Researcher: The target is tumor protein 63: GSYPTDCSIVSFLARLGCSSCLDYFTTQGLTTIYQIEHYSMDDLASLKIPEQFRHAIWKGILDHRQLHEFSSPSHLLRTPSS

The starting nanobody, numbered sequentially along its chain, is: DVQLVESGGGLVQPGGSLRLSCAASGRTERINAMGWFRQAPGKAREFVVAIRTNGSTDDAVSLEGRFTISRDNAKNTVYLQINSLRPEDTAVYYCASILRLVLKEEIREDDVAYWGQGTLVTVSS

Folding the sequences together gives this model.
Amino acid sequence: GSYPTDCSIVSFLARLGCSSCLDYFTTQGLTTIYQIEHYSMDDLASLKIPEQFRHAIWKGILDHRQLHEFSSPSHLLRTPSS
Amino acid sequence: DVQLVESGGGLVQPGGSLRLSCAASGRTERINAMGWFRQAPGKAREFVVAIRTNGSTDDAVSLEGRFTISRDNAKNTVYLQINSLRPEDTAVYYCASILRLVLKEEIREDDVAYWGQGTLVTVSS
């Protein structure tokens, strides 16, 4: 599919001042915020993102969800962690 | 949402080879990892192999070099090459879009966001 360029993880992290975290996403093949829009703090910890950046990234994901207001809530088969 | 369509299943003789395909369509911008599970008669569905958009792969089953996954990102399609087929490889093979592939040590059905309908592979003489 097609999506705006500013939804890249590169741009997302840059807006948050978290550009140093890019490699944690790209080594997993993650390139767009749509691939992580349902991630939790636990998911960010599992990517081994340094603790000091996790809250900012998580808040950025939450802000992304609000901006898109579930305009395309894929009802993924959501399973609780553990 | 995302639709996954498998093809390539069928009846093969022991020692033969088979190539399965899985094409994704719909909201494919949400997909990173795609892969395969299988369910043999009377057994639980088990993870076989997965591949990410960057080409890296994960296995959960001893493959002994017989199972190879590849990906064509332009076509949103993954392929499973199964060589040296054995009767115990008889199973329904399911394509899967996996949400949290590398976030856990073990990849389970709970990690799958979208399933295909499955394609039957039967290995018999």

Modeller: Every structure here is computed, and every binding outcome is inferred from those structures rather than measured.

Researcher: Is the interaction likely to be reinforced by p.Arg100Leu and p.Leu103Met, in the binder's CDR3?

Modeller: No, it is likely undermined. Binder Arg100 forms a salt bridge with target Asp43, while binder Leu103 rests against target Ser46 and Leu47. The mutant cannot be placed reliably. Losing the bridge may outweigh any relief of repulsion from nearby target Arg78, but both changes could contribute. The starting design remains the incumbent.

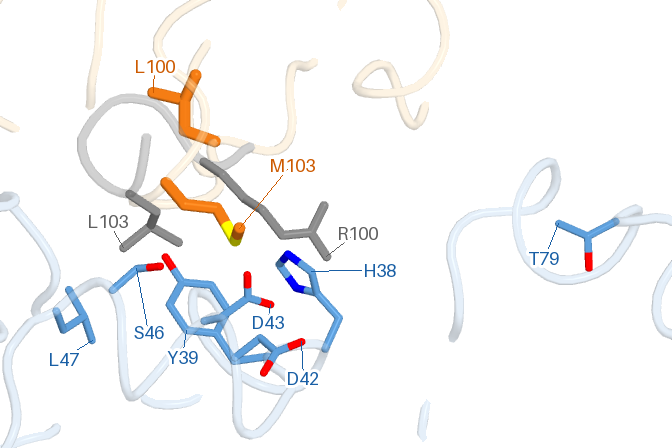
Binder changes p.Arg100Leu and p.Leu103Met, with old side chains gray, new ones orange, and target residues including Asp43, Ser46 and Leu47 blue. These views use one predicted model apiece and draw its polar contacts as dashes; only those that persist from model to model count as bonds in the text.

Researcher: Would p.Arg27Ser and p.Thr28Asn, in CDR1, disrupt binding?

Modeller: Yes, predicted binding weakens, so neither is kept. Binder Arg27 only grazes target Tyr34, and binder Thr28 has no consistent partner. The mutant's position is uncertain, and these sparse contacts do not explain the loss.

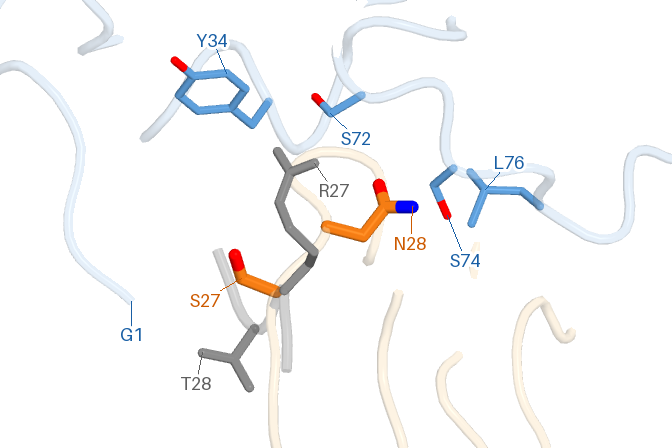
Changes p.Arg27Ser and p.Thr28Asn, overlaid on the earlier pose, with target Tyr34, Ser72 and Ser74.

Researcher: Tell me whether the mutant with p.Glu29Ile and p.Val102Met gains or loses affinity.

Modeller: It loses predicted affinity, and the incumbent stands. Binder Glu29, in CDR1, lies against target Tyr34, while binder Val102, in CDR3, makes no lasting contact. No dependable arrangement emerges for the mutant, so whether either new hydrophobic side chain finds a partner is unknown.

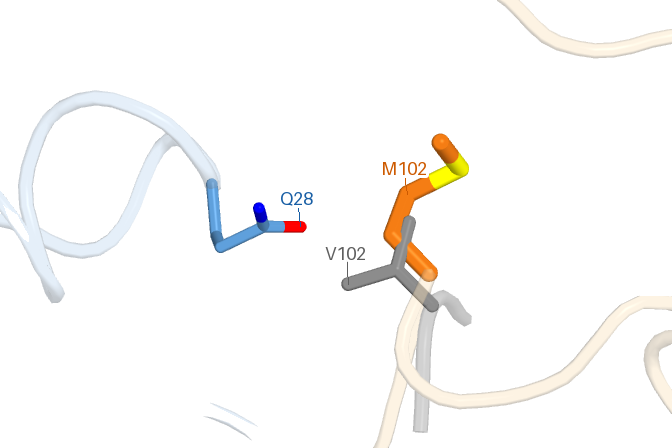
Change p.Val102Met with target Gln28.

Researcher: Predict the direction in which p.Arg27Lys and p.Leu103Phe shift affinity.

Modeller: Downward; affinity likely drops, and both are discarded. Lysine preserves the binder's positive charge near target Tyr34, while phenylalanine puts a rigid ring where leucine meets target Ser46 and Leu47. The ring may fit poorly, though the modelled complex is too uncertain to show this.

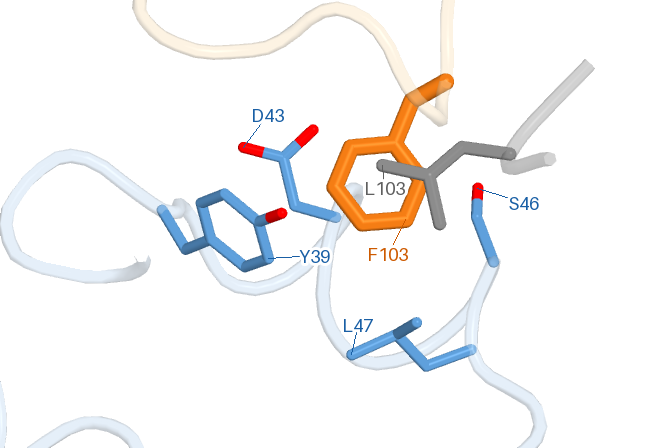
Change p.Leu103Phe with target Tyr39, Asp43, Ser46 and Leu47.

Researcher: Are p.Arg27Tyr and p.Val102Trp likely to reinforce the interaction?

Modeller: No, it is likely left about as it is. Unlike valine, binder Trp102 reaches target Tyr39, Asp43, Ser46 and Leu47, hydrogen bonding to Ser46. Binder Arg52 and Leu99 also gain hydrogen bonds to target Gln28 and Tyr39, respectively, while binder position 27 loses its glancing touch on target Tyr34. Added contacts evidently need not improve a prediction, and the incumbent stays.

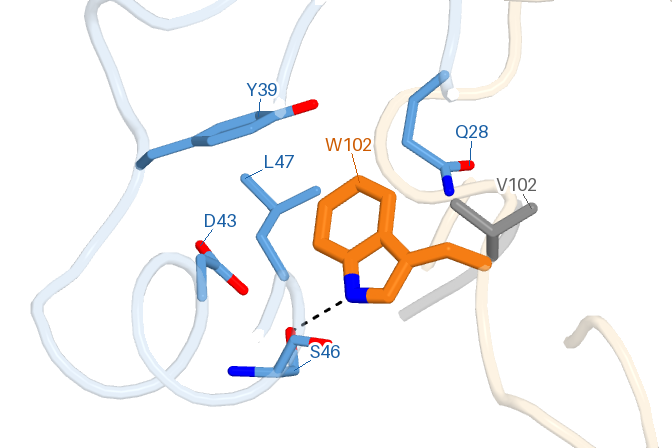
Change p.Val102Trp with target Tyr39, Asp43, Ser46 and Leu47.

Researcher: Would p.Glu29Phe and p.Arg100Lys disrupt binding?

Modeller: Yes, binding is expected to suffer, so neither carries forward. The original side chains meet target Tyr34 and Asp43, respectively, and the mutant's contacts are unresolved. Phenylalanine could in principle stack with tyrosine, and lysine could pair with aspartate, but plausible chemistry does not guarantee suitable geometry.

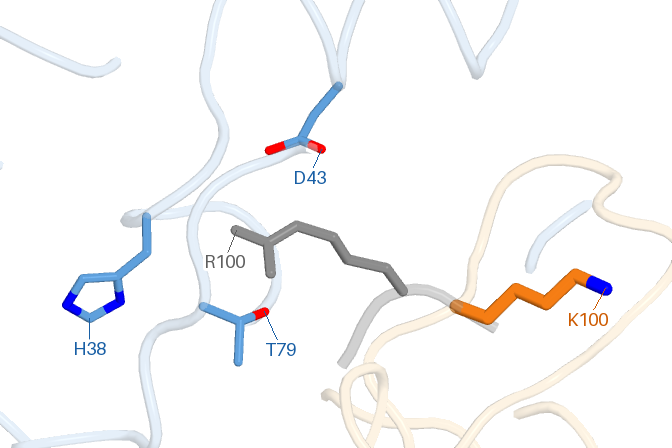
Change p.Arg100Lys, overlaid on the earlier pose, with target His38, Asp43 and Thr79.

Researcher: Does the mutant with p.Arg30Ser and p.Thr53Ser gain or lose affinity?

Modeller: It loses affinity in the prediction and is set aside. Binder Arg30 forms a salt bridge with target Glu37, and binder Thr53, in CDR2, hydrogen bonds to the backbone of target Gly29. The mutant has no clear placement. Serine retains threonine's hydroxyl but cannot replace arginine's charge, making the bridge the likelier casualty.

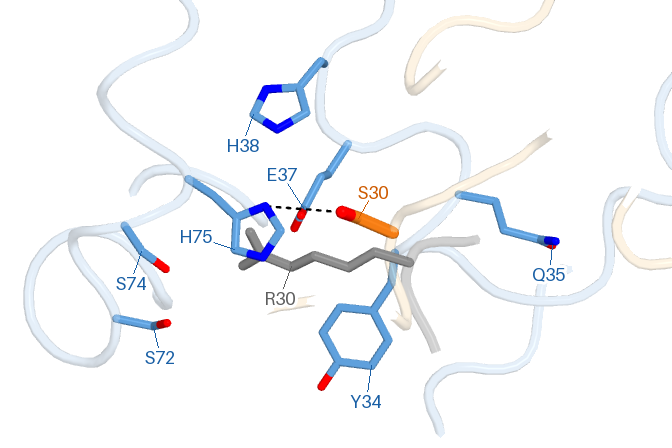
Change p.Arg30Ser with target Tyr34, Gln35, Glu37 and His38.

Researcher: Which way do p.Asn32Gln and p.Leu103Pro shift affinity?

Modeller: Downward; affinity likely falls, leaving the incumbent in place. Binder Asn32 touches target Leu30 and hydrogen bonds to the backbone of target Gln28. Glutamine lengthens that reach, while proline constrains CDR3 and removes the leucine lying against target Ser46 and Leu47. Either could matter, since the new contacts cannot be trusted.

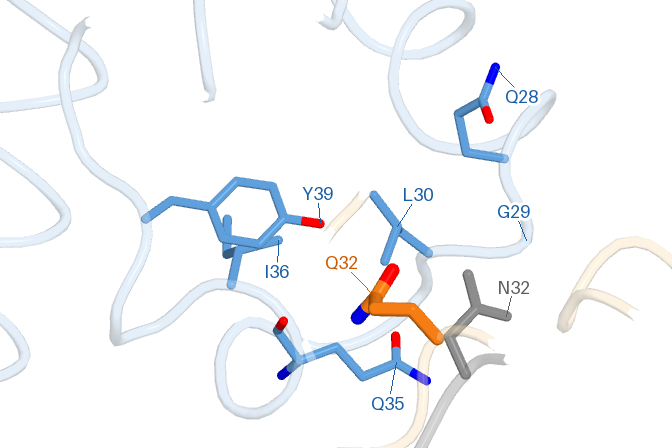
Change p.Asn32Gln, overlaid on the earlier pose, with target Gln28, Leu30, Gln35 and Tyr39.

Researcher: Is the interaction likely to be reinforced by p.Glu29Arg and p.Val102Ile?

Modeller: Yes, likely greatly reinforced, and this mutant becomes the incumbent. Binder Arg29 keeps the contact with target Tyr34 and adds a salt bridge to target Glu37, whose negative charge should suit arginine better than glutamate. Binder Ile102, slightly larger than the unengaged valine, settles against target Tyr39, Asp43, Ser46 and Leu47.

The whole binder also shifts. Its Arg30 now nestles against target Glu37, and its Asn32 trades the bond to target Gln28 for bonds to target Tyr39 and the Gln35 backbone. Binder Asn54 loses its bond to the backbone of target Thr27, while binder Arg100 escapes the like charge of target Arg78. Neither change can take sole credit.

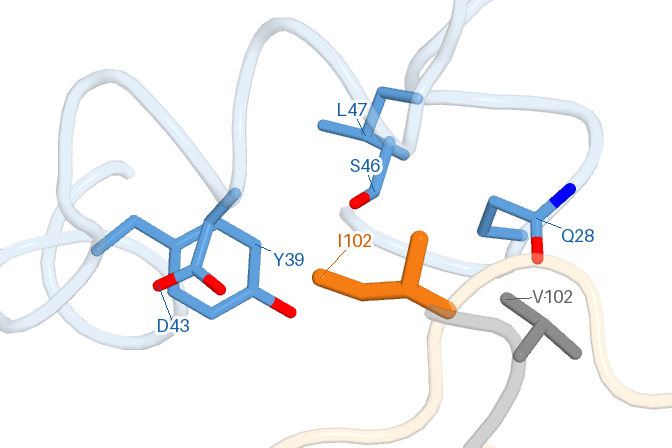
Change p.Val102Ile with target Tyr39, Asp43, Ser46 and Leu47.

Researcher: Would p.Asn32Gln and p.Leu99Ser disrupt this incumbent's binding?

Modeller: No, they enhance predicted binding, and both carry forward. Binder Gln32 retains the hydrogen bonds to target Tyr39 and the Gln35 backbone, and its longer side chain also leans on target Leu30 and Gln35. Binder Ser99 bonds to target His38 through its own backbone, just as leucine does. Binder Arg100 loses contact with target Tyr39. The benefit may come from closer packing, the smaller serine, or both.

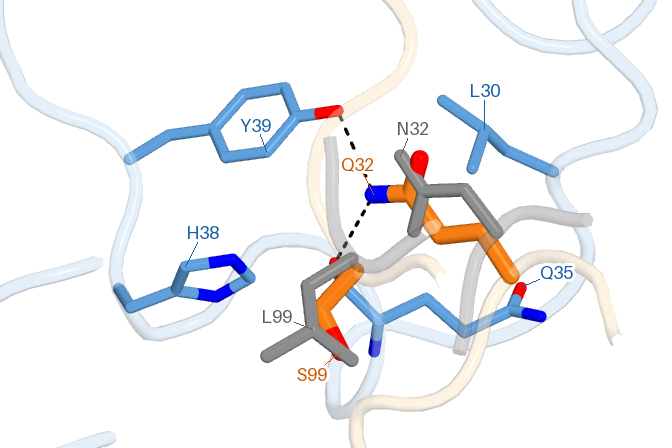
Changes p.Asn32Gln and p.Leu99Ser with target Leu30, Gln35, His38 and Tyr39.

Researcher: Tell me whether p.Thr53Gln with p.Leu101Tyr gains or loses affinity.

Modeller: That mutant loses a great deal of predicted affinity and is dropped. In the incumbent, binder Thr53 hydrogen bonds to target Gln35, and binder Leu101 brushes target Gln28 and Tyr39. Both replacements are larger and might crowd the interface, but no reliable complex is available to confirm that.

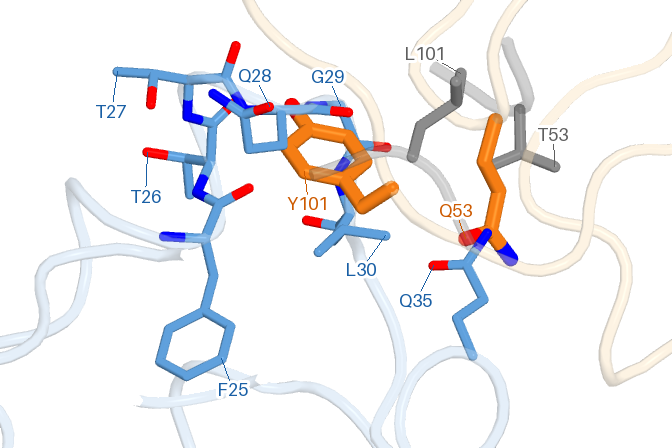
Changes p.Leu101Tyr and p.Thr53Gln, overlaid on the earlier pose, with target Gln28, Gly29, Leu30 and Gln35.

Researcher: Predict how p.Arg27Pro and p.Leu103Glu shift affinity.

Modeller: Downward; affinity likely drops, so the incumbent holds. Binder Arg27 by now forms a salt bridge with target Glu37, which proline gives up. Binder Glu103 keeps leucine's backbone bond to target Gln28 and its contact with target Lys48, but loses target Leu47. No salt bridge to that lysine appears, so both losses may go uncompensated.

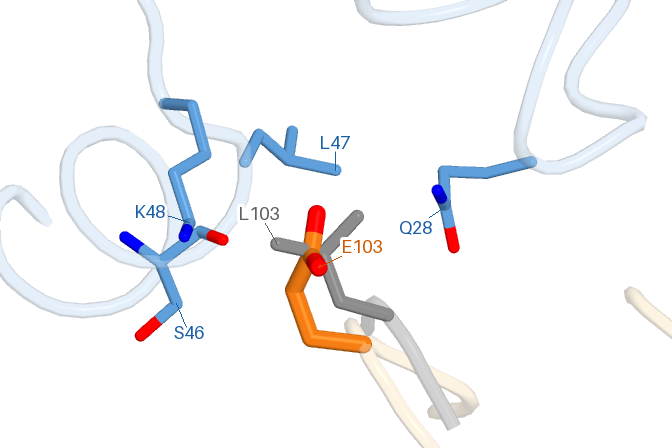
Change p.Leu103Glu with target Gln28, Ser46, Leu47 and Lys48.

Researcher: Are p.Asn54Arg and p.Ile102Val likely to reinforce the interaction?

Modeller: No, it is likely severely undermined, and neither is kept. Binder Asn54 sits against target Gly29, where a long, charged arginine may be hard to accommodate. Valine also trims the binder side chain that covers target Tyr39, Asp43, Ser46 and Leu47. With the mutant's orientation in doubt, both explanations remain inferences.

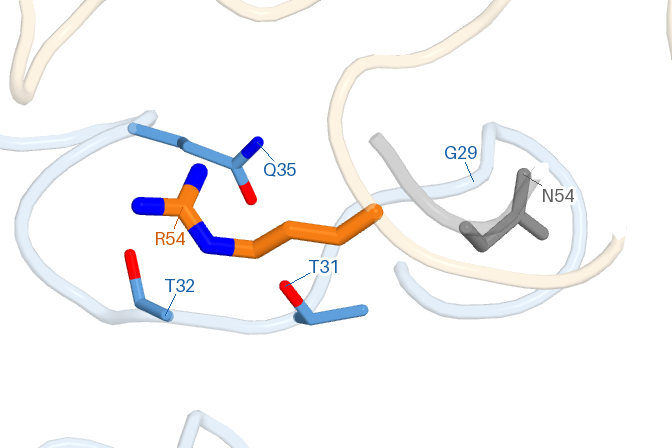
Change p.Asn54Arg, overlaid on the earlier pose, with target Gly29, Thr31, Thr32 and Gln35.

Researcher: Would p.Gln32Asn and p.Leu101Pro disrupt binding?

Modeller: No, modelled binding improves, making this the incumbent. Where leucine only skims the surface, binder Pro101 fits against target Tyr39, Asp43 and Leu47. Binder Ile102 leaves target Tyr39, Asp43 and Ser46, and its backbone bonds to target Gln28. Proline's compact ring may suit this patch while steadying the loop.

Binder Asn32 gives up glutamine's packing against target Gln35 but preserves its hydrogen bonds and its contact with target Leu30. Binder Asn54 gains a backbone-to-backbone bond with target Gly29. The two changes' contributions cannot be separated.

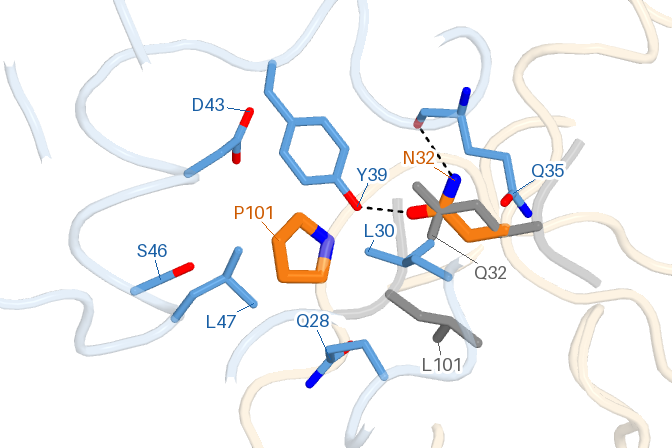
Changes p.Gln32Asn and p.Leu101Pro with target Leu30, Gln35, Tyr39, Asp43 and Leu47.

Researcher: Does the mutant with p.Asn54Tyr and p.Leu103His gain or lose affinity?

Modeller: It loses predicted affinity heavily, so the incumbent remains. Binder His103 touches target Ser46 as leucine does. Binder Tyr54, however, abandons target Gly29 and its backbone bond for target Thr31 and Gln35. Binder Arg52 also loses target Gly29, and binder Thr53 loses its bond to target Gln35. This suggests that the bulky ring unseats CDR2, although histidine may contribute.

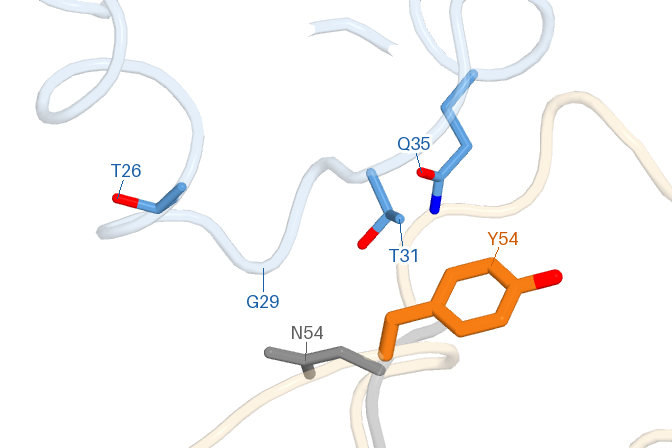
Change p.Asn54Tyr with target Thr26, Gly29, Thr31 and Gln35.

Researcher: In which direction do p.Asn32Gln and p.Ser99Val shift affinity?

Modeller: Downward; affinity likely declines, and neither is adopted. Binder Gln32 still engages target Leu30 and Tyr39, but bonds to target Gln28 instead of the Gln35 backbone. Binder Val99 keeps the backbone bond to target His38 and adds packing there, while binder Arg52 gains a bond to the backbone of target Thr27. These additions apparently do not compensate. Since glutamine also appears in an improved mutant, its effect may depend on its neighbours, or valine may be responsible.

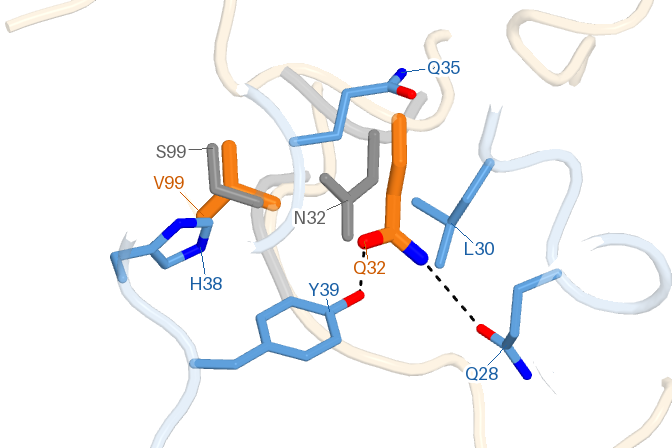
Changes p.Asn32Gln and p.Ser99Val with target Gln28, Leu30, Gln35, His38 and Tyr39.

Researcher: Which design is best overall?

Modeller: The one carrying p.Glu29Arg, p.Leu99Ser, p.Leu101Pro and p.Val102Ile, with binder Asn32 restored. It is predicted to bind far better than the start, with a confidently modelled interface.

Its sequence is: DVQLVESGGGLVQPGGSLRLSCAASGRTRRINAMGWFRQAPGKAREFVVAIRTNGSTDDAVSLEGRFTISRDNAKNTVYLQINSLRPEDTAVYYCASISRPILKEEIREDDVAYWGQGTLVTVSS

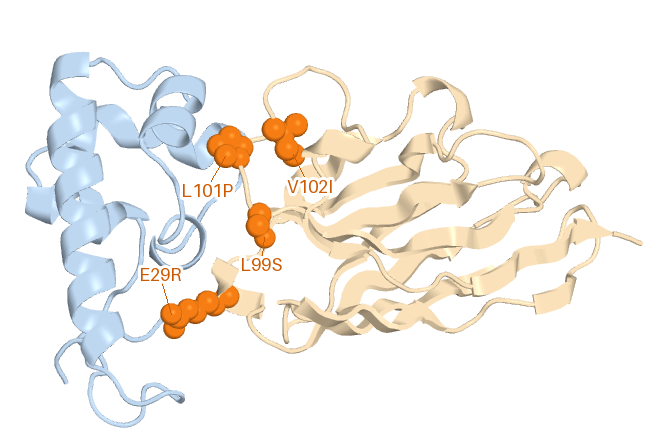
The whole final complex, with the target pale blue, the binder pale orange, and side chains differing from the start as orange spheres.

Researcher: What does this target want from a binder?

Modeller: Changes come in pairs, so individual preferences are inferred. In CDR1, the predictions favor positive charge, with binder Arg29 and Arg30 pairing with target Glu37. The backbone of binder Ile31 bonds to target Gln35, and an amide at binder position 32 links target Gln35 and Tyr39.

In CDR2, they favor binder Arg52 against target Gln28 and Gly29, followed by the small, polar Thr53 and Asn54, which meet target Gln35 and Gly29.

In CDR3, they favor binder Arg100 pairing with target Asp43, a compact binder Pro101 against target Tyr39 and Leu47, and binder Leu103 beside target Ser46. Binder Ser99 and Ile102 offer backbone bonds to target His38 and Gln28.

The predictions argue against removing the arginines facing acidic target residues, enlarging binder positions 53 and 54, or replacing binder Leu103. They also caution against assuming that extra contacts alone improve predicted binding.